The target is DNA-3-methyladenine glycosylase I from Chloroflexota, possibly just one domain of this DNA repair enzyme. The site combines an extended segment near its N-terminus with the helical surface that follows.

The target sequence is: MPEMSAPEQIEPKSLGDYLEVMSKAVFQSGMSWRVVNAKWPTIREAMREFDVHAIATLSEADLEDLAQDTRVIRNRRKLAAIVSNAQRIIDLDDCRPSAKVGHIWA

The starting design is an 84-residue minibinder: SLEEVFDRIRELLREHVPGATPDEIAAYIRDHPDRFRFAEINGRRVVLQNILKDPDGNVFLIFVVDDDDDSVDVIFLRLDVPEQ

A model of the two together, with the target as the first chain:
Amino acid sequence: MPEMSAPEQIEPKSLGDYLEVMSKAVFQSGMSWRVVNAKWPTIREAMREFDVHAIATLSEADLEDLAQDTRVIRNRRKLAAIVSNAQRIIDLDDCRPSAKVGHIWA
Amino acid sequence: SLEEVFDRIRELLREHVPGATPDEIAAYIRDHPDRFRFAEINGRRVVLQNILKDPDGNVFLIFVVDDDDDSVDVIFLRLDVPEQ
Repeated sequence: MPEMSAPEQIEPKSLGDYLEVMSKAVFQSGMSWRVVNAKWPTIREAMREFDVHAIATLSEADLEDLAQDTRVIRNRRKLAAIVSNAQRIIDLDDCRPSAKVGHIWA
Repeated sequence: SLEEVFDRIRELLREHVPGATPDEIAAYIRDHPDRFRFAEINGRRVVLQNILKDPDGNVFLIFVVDDDDDSVDVIFLRLDVPEQ
């Protein structure tokens, strides 16, 4: 269960900020939100600060390395979904915040 | 369905902050986290993860809706629809 504190307000400065929000939801799926929140700075570092172009171009070898990296949630399917979301963000170009993301990795 | 979640969220906002601007809604939510931080809608857990203000001044509520198969929906609910 998340903390009862107010939700953080964010003001995206790049496409990467949208990717980061979506990726946090992906990693939190089926997990303790407190654990994911506590790991988030380390996750951000391992995930290239959620640079959309860097994430979109991760190779199969890069994904395998991340799937073994203790700094992230080591779930290959979630990592692949994050890469797919990064590519989708680039393809859309205009960032459509109403887009539904939750079924991308299912 | 996600439309049911959207409708319920709009209903809650209309009940508590009728006629409010998007910025006023965001402020109300930050002042009352116990009312908007999480809910259960049709047996699904809904959590308000973030408030997002884009460069154009649009305000979105970012909800995460748990599904019963380990998947989640990430919902960007825009507050500044043309008709309020």

Every structure and binding effect described here is a computational prediction, not a measurement.

At the start, the binder's first strand pairs with the target's backbone, using Ile51 and Lys53 to hydrogen-bond to target Glu8 and Ile10. Its second and third strands lie against target Val21, Met22 and Ala25. Each mutant is built from the best design so far, the incumbent, and compared with it. Mutations are always in the binder and come in groups, so their individual effects remain uncertain.

Is the mutant with Leu52 to Asn and Ile62 to Leu likely to gain or lose affinity? It is predicted to lose a great deal, and no reliable pose emerges. In the incumbent, Leu52 on the first strand packs against target Ile10, Pro12 and Tyr18, while Ile62 on the second meets target Val21. A polar amide probably suits that greasy patch poorly.

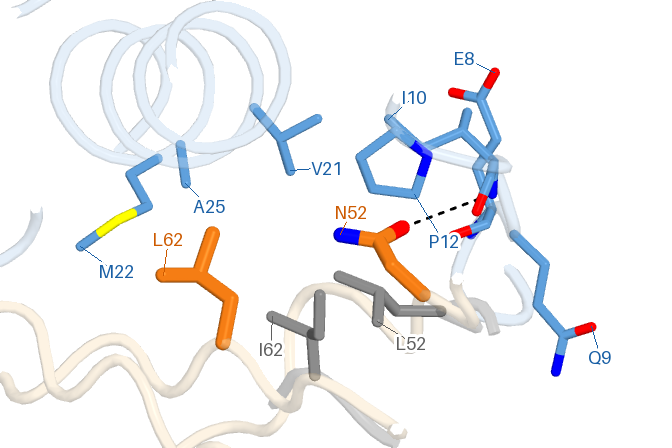
Leu52 to Asn and Ile62 to Leu near target Ile10, Pro12 and Val21, with old side chains gray, new ones orange and target residues blue. Here and below, any dashes link polar atoms that lie close in one sampled model; the text counts only contacts that most of the models share.

Is binding preserved with Phe38 to Leu and Phe60 to His? No, predicted binding is reduced, and the placement becomes uncertain. Phe38, in a loop, rests on target Met4, which a smaller leucine may cover less well. Phe60, on the second strand, has no steady target contact, so its contacts offer no explanation.

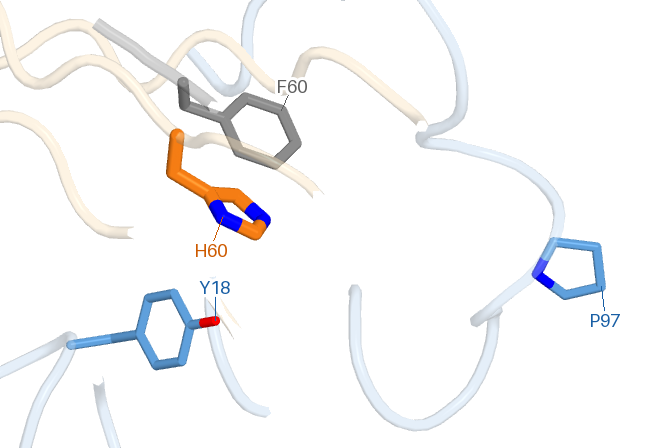
Phe60 to His, with target Tyr18 and Pro97.

Should Arg37 to Leu with Phe76 to Gly be considered a downgrade? Yes, the model ranks it lower and cannot dock it with confidence. The loop residue Arg37 hydrogen-bonds to the backbone of target Glu3 and Ser5, which a leucine side chain cannot do. Glycine removes the third-strand ring that lies on target Met22 and may also loosen the strand.

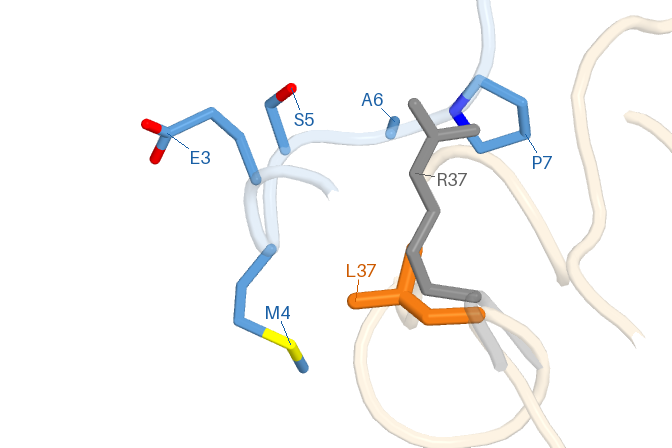
Arg37 to Leu, laid onto the earlier pose beside target Glu3, Met4 and Ser5.

Is the binder improved by Ile51 to Phe and Val64 to Phe? It appears not: predicted binding worsens, with no dependable pose. Ile51 pairs with the target strand and packs on target Pro7 and Gln9; Val64, on the second strand, touches target Ala25 and Trp33. Large rings may not fit where these compact side chains sit.

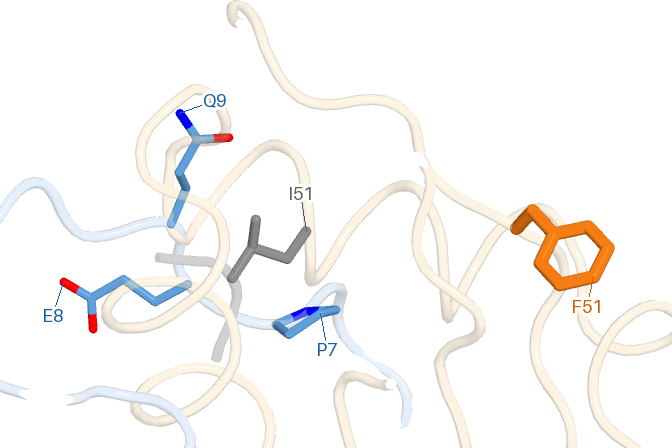
Ile51 to Phe, laid onto the earlier pose beside target Pro7, Glu8 and Gln9.

Do Val47 to Tyr and Asp54 to Glu leave binding better or worse? Better, by prediction, and this mutant becomes the incumbent. Both lie on the first strand. Asp54 only grazes target Pro12 and Tyr18, whereas Glu54 packs against Tyr18 and hydrogen-bonds to it, plausibly because it is a carbon longer. Tyr47 keeps valine's contact with target Trp33 but gives up target Pro2.

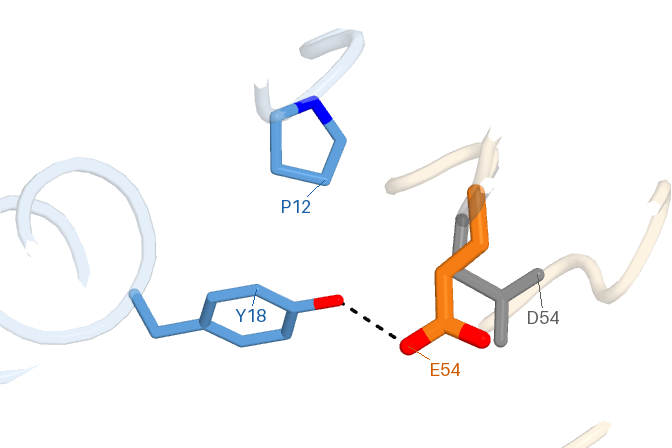
Asp54 to Glu, with target Pro12 and Tyr18.

Are Val64 to Leu and Phe76 to Ser likely to raise or lower affinity? They are expected to lower it sharply, and the model finds no convincing complex. Phe76 now covers target Tyr18 and Met22, a job for which serine seems too small and polar. Leucine may also crowd target Ala25, where Val64 rests.

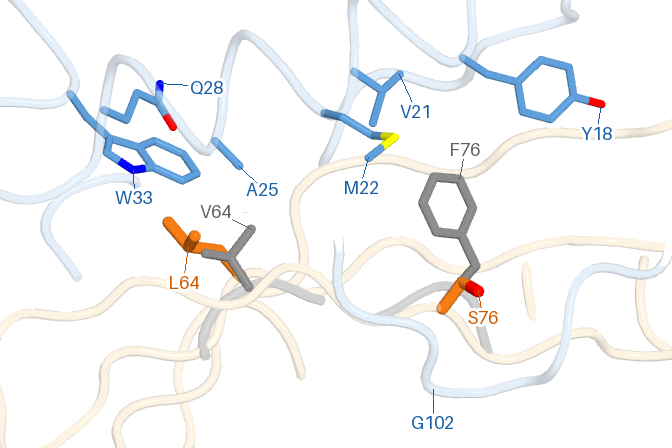
Phe76 to Ser and Val64 to Leu, laid onto the earlier pose near target Tyr18, Met22 and Ala25.

Does binding survive Arg37 to His, Leu48 to Phe and Phe76 to Val? No, it is predicted to fall steeply, leaving the pose unresolved. Arg37 hardly touches the target in this incumbent, so the others are likelier causes. Phenylalanine adds bulk where first-strand Leu48 meets target Pro7, and valine, though hydrophobic, may be too short to reach target Met22.

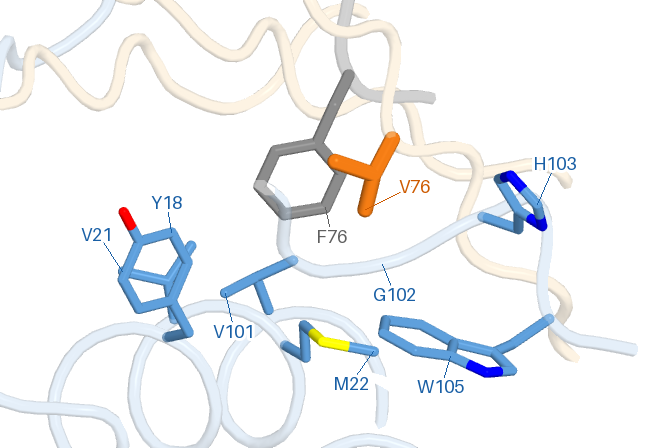
Phe76 to Val, with target Tyr18, Val21 and Met22.

Is Pro33 to Tyr with Arg78 to Tyr a step down? Yes, a predicted downgrade. In its loop, Pro33 touches target Ser5 and Ala6; Tyr33 spreads from target Met4 to Pro7 and hydrogen-bonds to the backbone of target Glu3. On the third strand, Tyr78 reaches target Lys100, where arginine had no steady partner. But the pose shifts, and binder Asn50 loses its hydrogen bond to the backbone of target Glu8. New contacts may not repay a disturbed fit elsewhere.

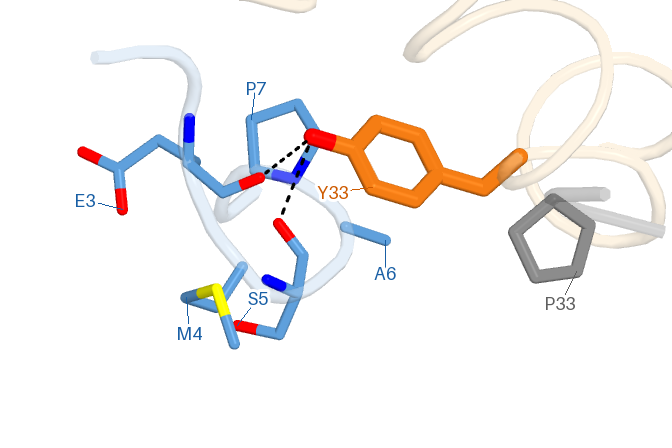
Pro33 to Tyr, with the old binder laid onto the new pose beside target Glu3 through Pro7.

Do Arg30 to Lys, Asn50 to Arg and Ser71 to Ala improve the binder? It appears not: modelled binding is far worse, without a trustworthy pose. Arg30, on the second helix, hydrogen-bonds to target Gln9, and first-strand Asn50 to the backbone of target Glu8. Replacements of different shape may miss both bonds. Third-strand Ser71 merely brushes target Ser29.

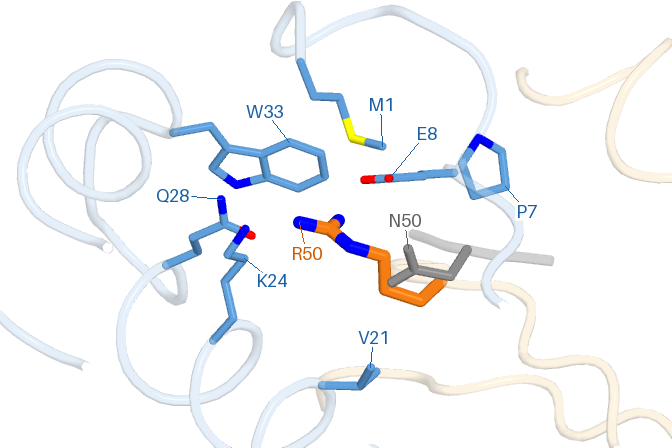
Asn50 to Arg, with target Pro7, Glu8 and Val21.

Is binding better or worse with Arg30 to His and Pro55 to Met? Much worse in the prediction, which settles on no clear arrangement. Histidine may be too short for Arg30's bond to target Gln9. Pro55 makes only glancing contact with target Pro12, but its rigidity could shape the loop after the first strand.

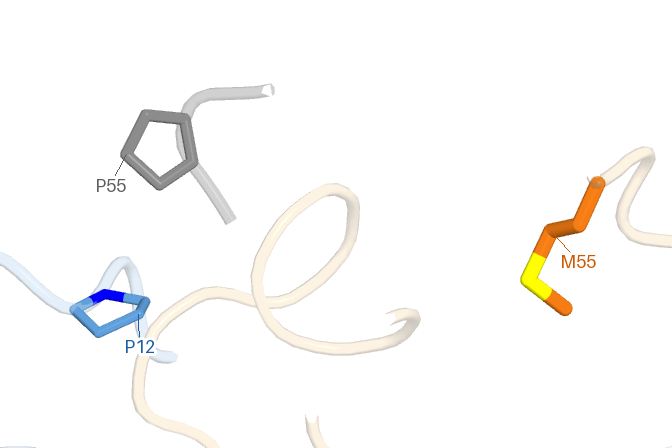
Pro55 to Met, laid onto the earlier pose beside target Pro12.

Is affinity likely to rise or fall with Tyr47 to Phe, Glu54 to Trp and Val74 to Asp? A large fall is predicted, and the docking is unreliable. Phenylalanine could still pack on target Trp33, but tryptophan gives up the carboxylate that bonds to target Tyr18. Aspartate puts a charge on the third strand near nonpolar target Ala25, which Val74 lightly touches, and burying it could be costly.

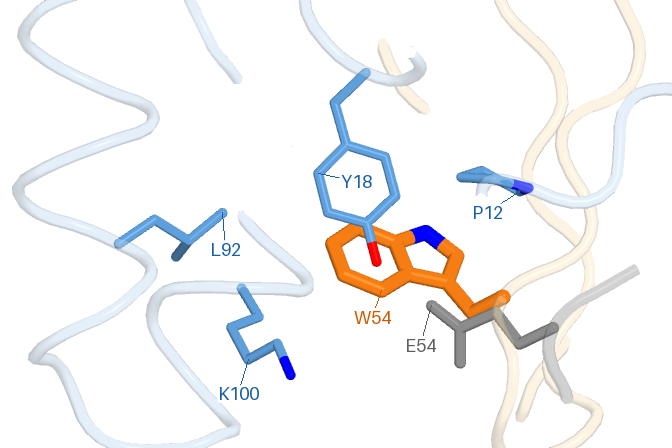
Glu54 to Trp, with target Pro12, Tyr18 and Lys100.

Is binding preserved with Arg30 to His and Asn50 to Glu? No, the computed binding weakens. His30 rests on target Ala6 and no longer bonds to target Gln9. Glu50 touches target Val21, but it loses asparagine's hydrogen bond to the backbone of target Glu8 and brings a like charge close to that residue, probably causing repulsion.

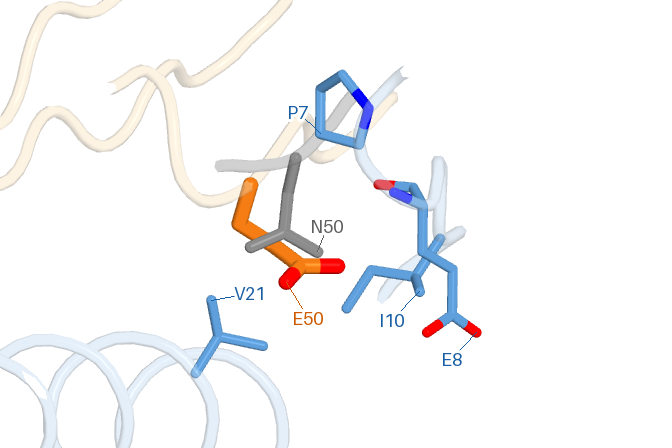
Asn50 to Glu, with target Glu8, Ile10 and Val21.

Should Asp34 to Glu with Ile62 to Val count as a downgrade? No, it is a predicted upgrade and the new incumbent. Loop residue 34 goes from skimming target Met4 to having no steady contact, while Val62 keeps isoleucine's contact with target Val21. Binder Val72 moves from target Ser29 onto Ala25 and Val26, and binder Glu54 loses its packing on target Tyr18. The smaller valine may let the sheet settle differently, though the contacts give no clear cause.

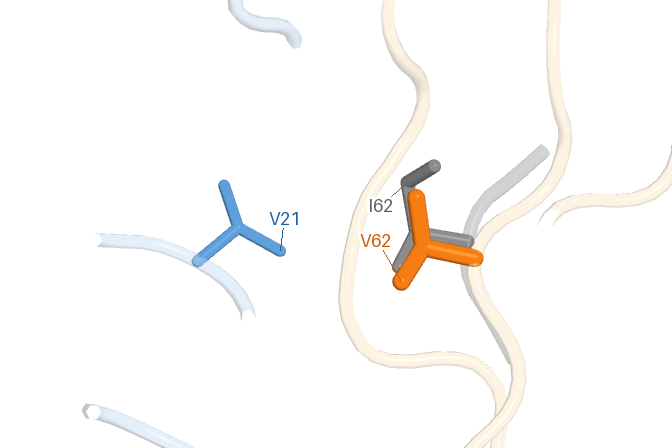
Ile62 to Val, with target Val21.

Is the binder improved by Arg30 to Tyr and Tyr47 to Glu? It appears not; predicted binding drops greatly. Arg30 now packs on target Gln9, whereas Tyr30 lies on target Ala6. Glu47 scarcely reaches target Trp33, against which tyrosine packed. Both lost contacts may contribute, and binder Val72 also leaves target Val26.

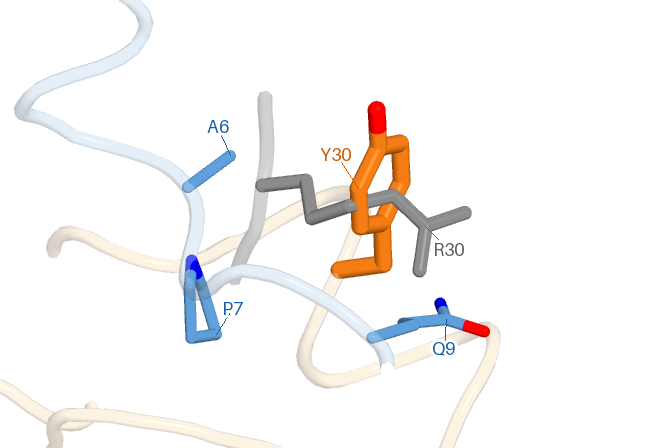
Arg30 to Tyr, with target Ala6, Pro7 and Gln9.

Do Tyr47 to Phe and Gln49 to Tyr leave binding better or worse? Worse, the model says. Phe47 keeps target Trp33 and adds target Pro2. First-strand Gln49 bonds to the backbone of target Val21 and packs on Ala25; Tyr49 touches target Val21, Ala25, Gln28 and Trp33, bonding to Gln28 and the Ala25 backbone. Yet binder Val64 and Val72 both lose target Ala25, suggesting that the ring props the sheet away from the helix.

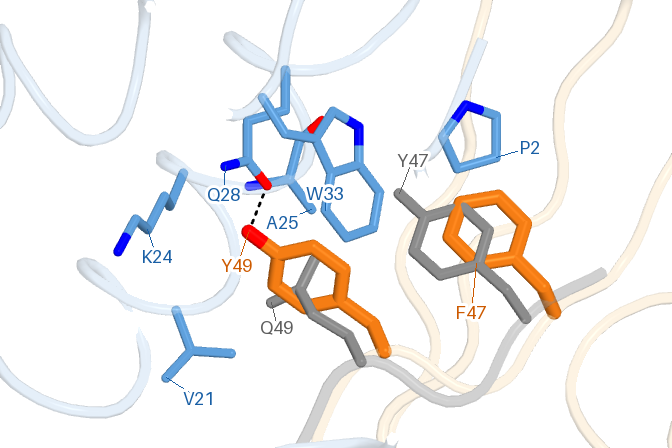
Gln49 to Tyr and Tyr47 to Phe, with target Pro2, Ala25, Gln28 and Trp33.

Are Leu48 to Ile and Gln49 to Phe likely to gain or lose affinity? They are predicted to lose heavily, with no credible pose. Phenylalanine cannot make Gln49's hydrogen bond and again puts a ring beside target Ala25. Isoleucine branches closer to the backbone than Leu48 and may fit target Pro7 less well.

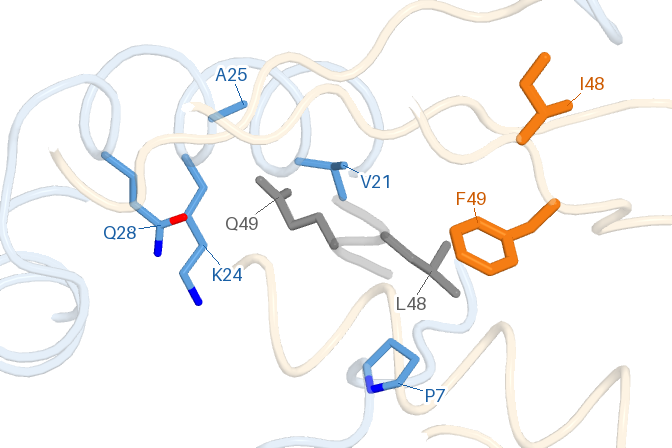
Gln49 to Phe and Leu48 to Ile, laid onto the earlier pose near target Pro7, Val21 and Ala25.

Is binding preserved with Gln49 to Gly and Asp70 to Gly? It is predicted to be preserved and improved, so this mutant takes over. Gly49 gives up the hydrogen bond to target Val21 and barely meets the target. On the third strand, Asp70 only grazed the surface, but the Gly70 backbone bonds to target Arg77. The pose shifts: binder Arg30 bonds to the backbone of target Pro7, and binder Tyr47 leaves target Trp33 for Ser29 and Gly30. Removing side chains may permit a better seating.

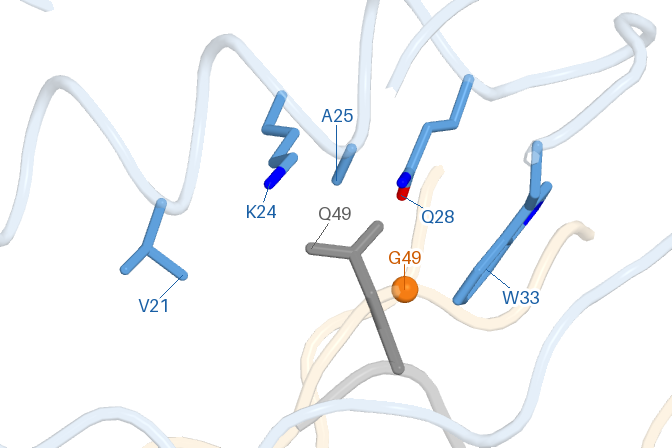
Gln49 to Gly, with target Val21, Ala25, Gln28 and Trp33.

Is the mutant with Leu52 to Ile, Phe76 to Leu and Leu77 to Ile a downgrade? No, it is a predicted upgrade and is kept. Ile52 retains leucine's contacts with target Pro12, Tyr18 and Val21. Leu76 still packs on target Met22, though the backbone bond that Phe76 made to target Gly102 disappears. Next along the strand, Ile77 packs on target Ile104, where leucine had no steady contact. Keeping the hydrophobic cover while extending it may explain the gain.

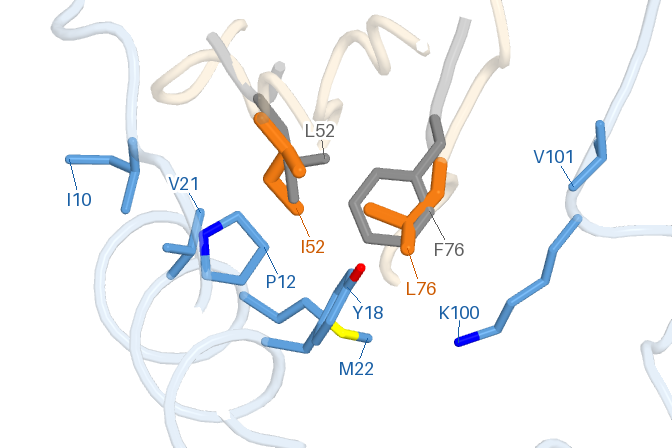
Phe76 to Leu and Leu52 to Ile, with target Pro12, Tyr18, Val21 and Met22.

This last incumbent is the best design overall, with a confidently modelled interface and far better predicted binding than the start. It carries Glu34, Tyr47, Gly49, Ile52, Glu54, Val62, Gly70, Leu76 and Ile77.

Its sequence is: SLEEVFDRIRELLREHVPGATPDEIAAYIRDHPERFRFAEINGRRVYLGNIIKEPDGNVFLVFVVDDDDGSVDVILIRLDVPEQ

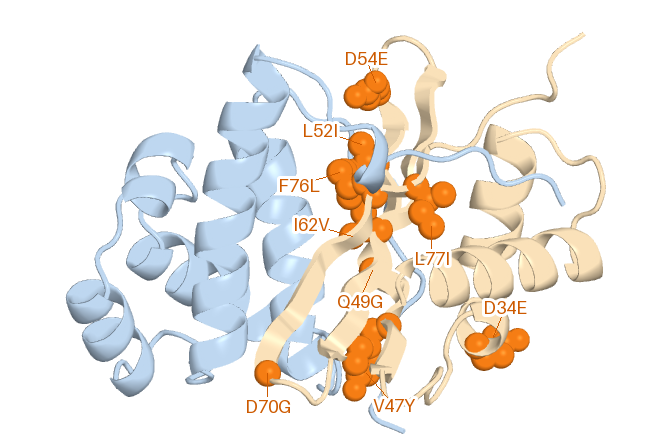
The final complex, with the target pale blue, the binder pale orange and side chains that differ from the start as orange spheres.

The predictions favor a binder that pairs its backbone with target Glu8 and Ile10 through positions 51 and 53, supported by Asn50 and Arg30. Against the target helix they favor moderate hydrophobic side chains: isoleucine or leucine at 52 for Tyr18 and Val21, valine at 64 and 72 for Ala25 and Val26, and Val74 with leucine or phenylalanine at 76 for Met22. Around this core, the best model has Glu54 bonding to target Tyr18, Tyr47 lying on target Ser29 and Gly30, and Ile77 on target Ile104. Glycines at 49 and 70 accompany a pose in which the binder holds target Arg77 through backbone bonds and a salt bridge from Asp66.

With the caution that no mutation is tested alone, the predictions argue against rings at 49, 51 or 64, very small residues at 76, and replacing Arg30. They also disfavor an acid beside target Glu8 and polar or charged groups at 52 or 74, in the hydrophobic center of the interface.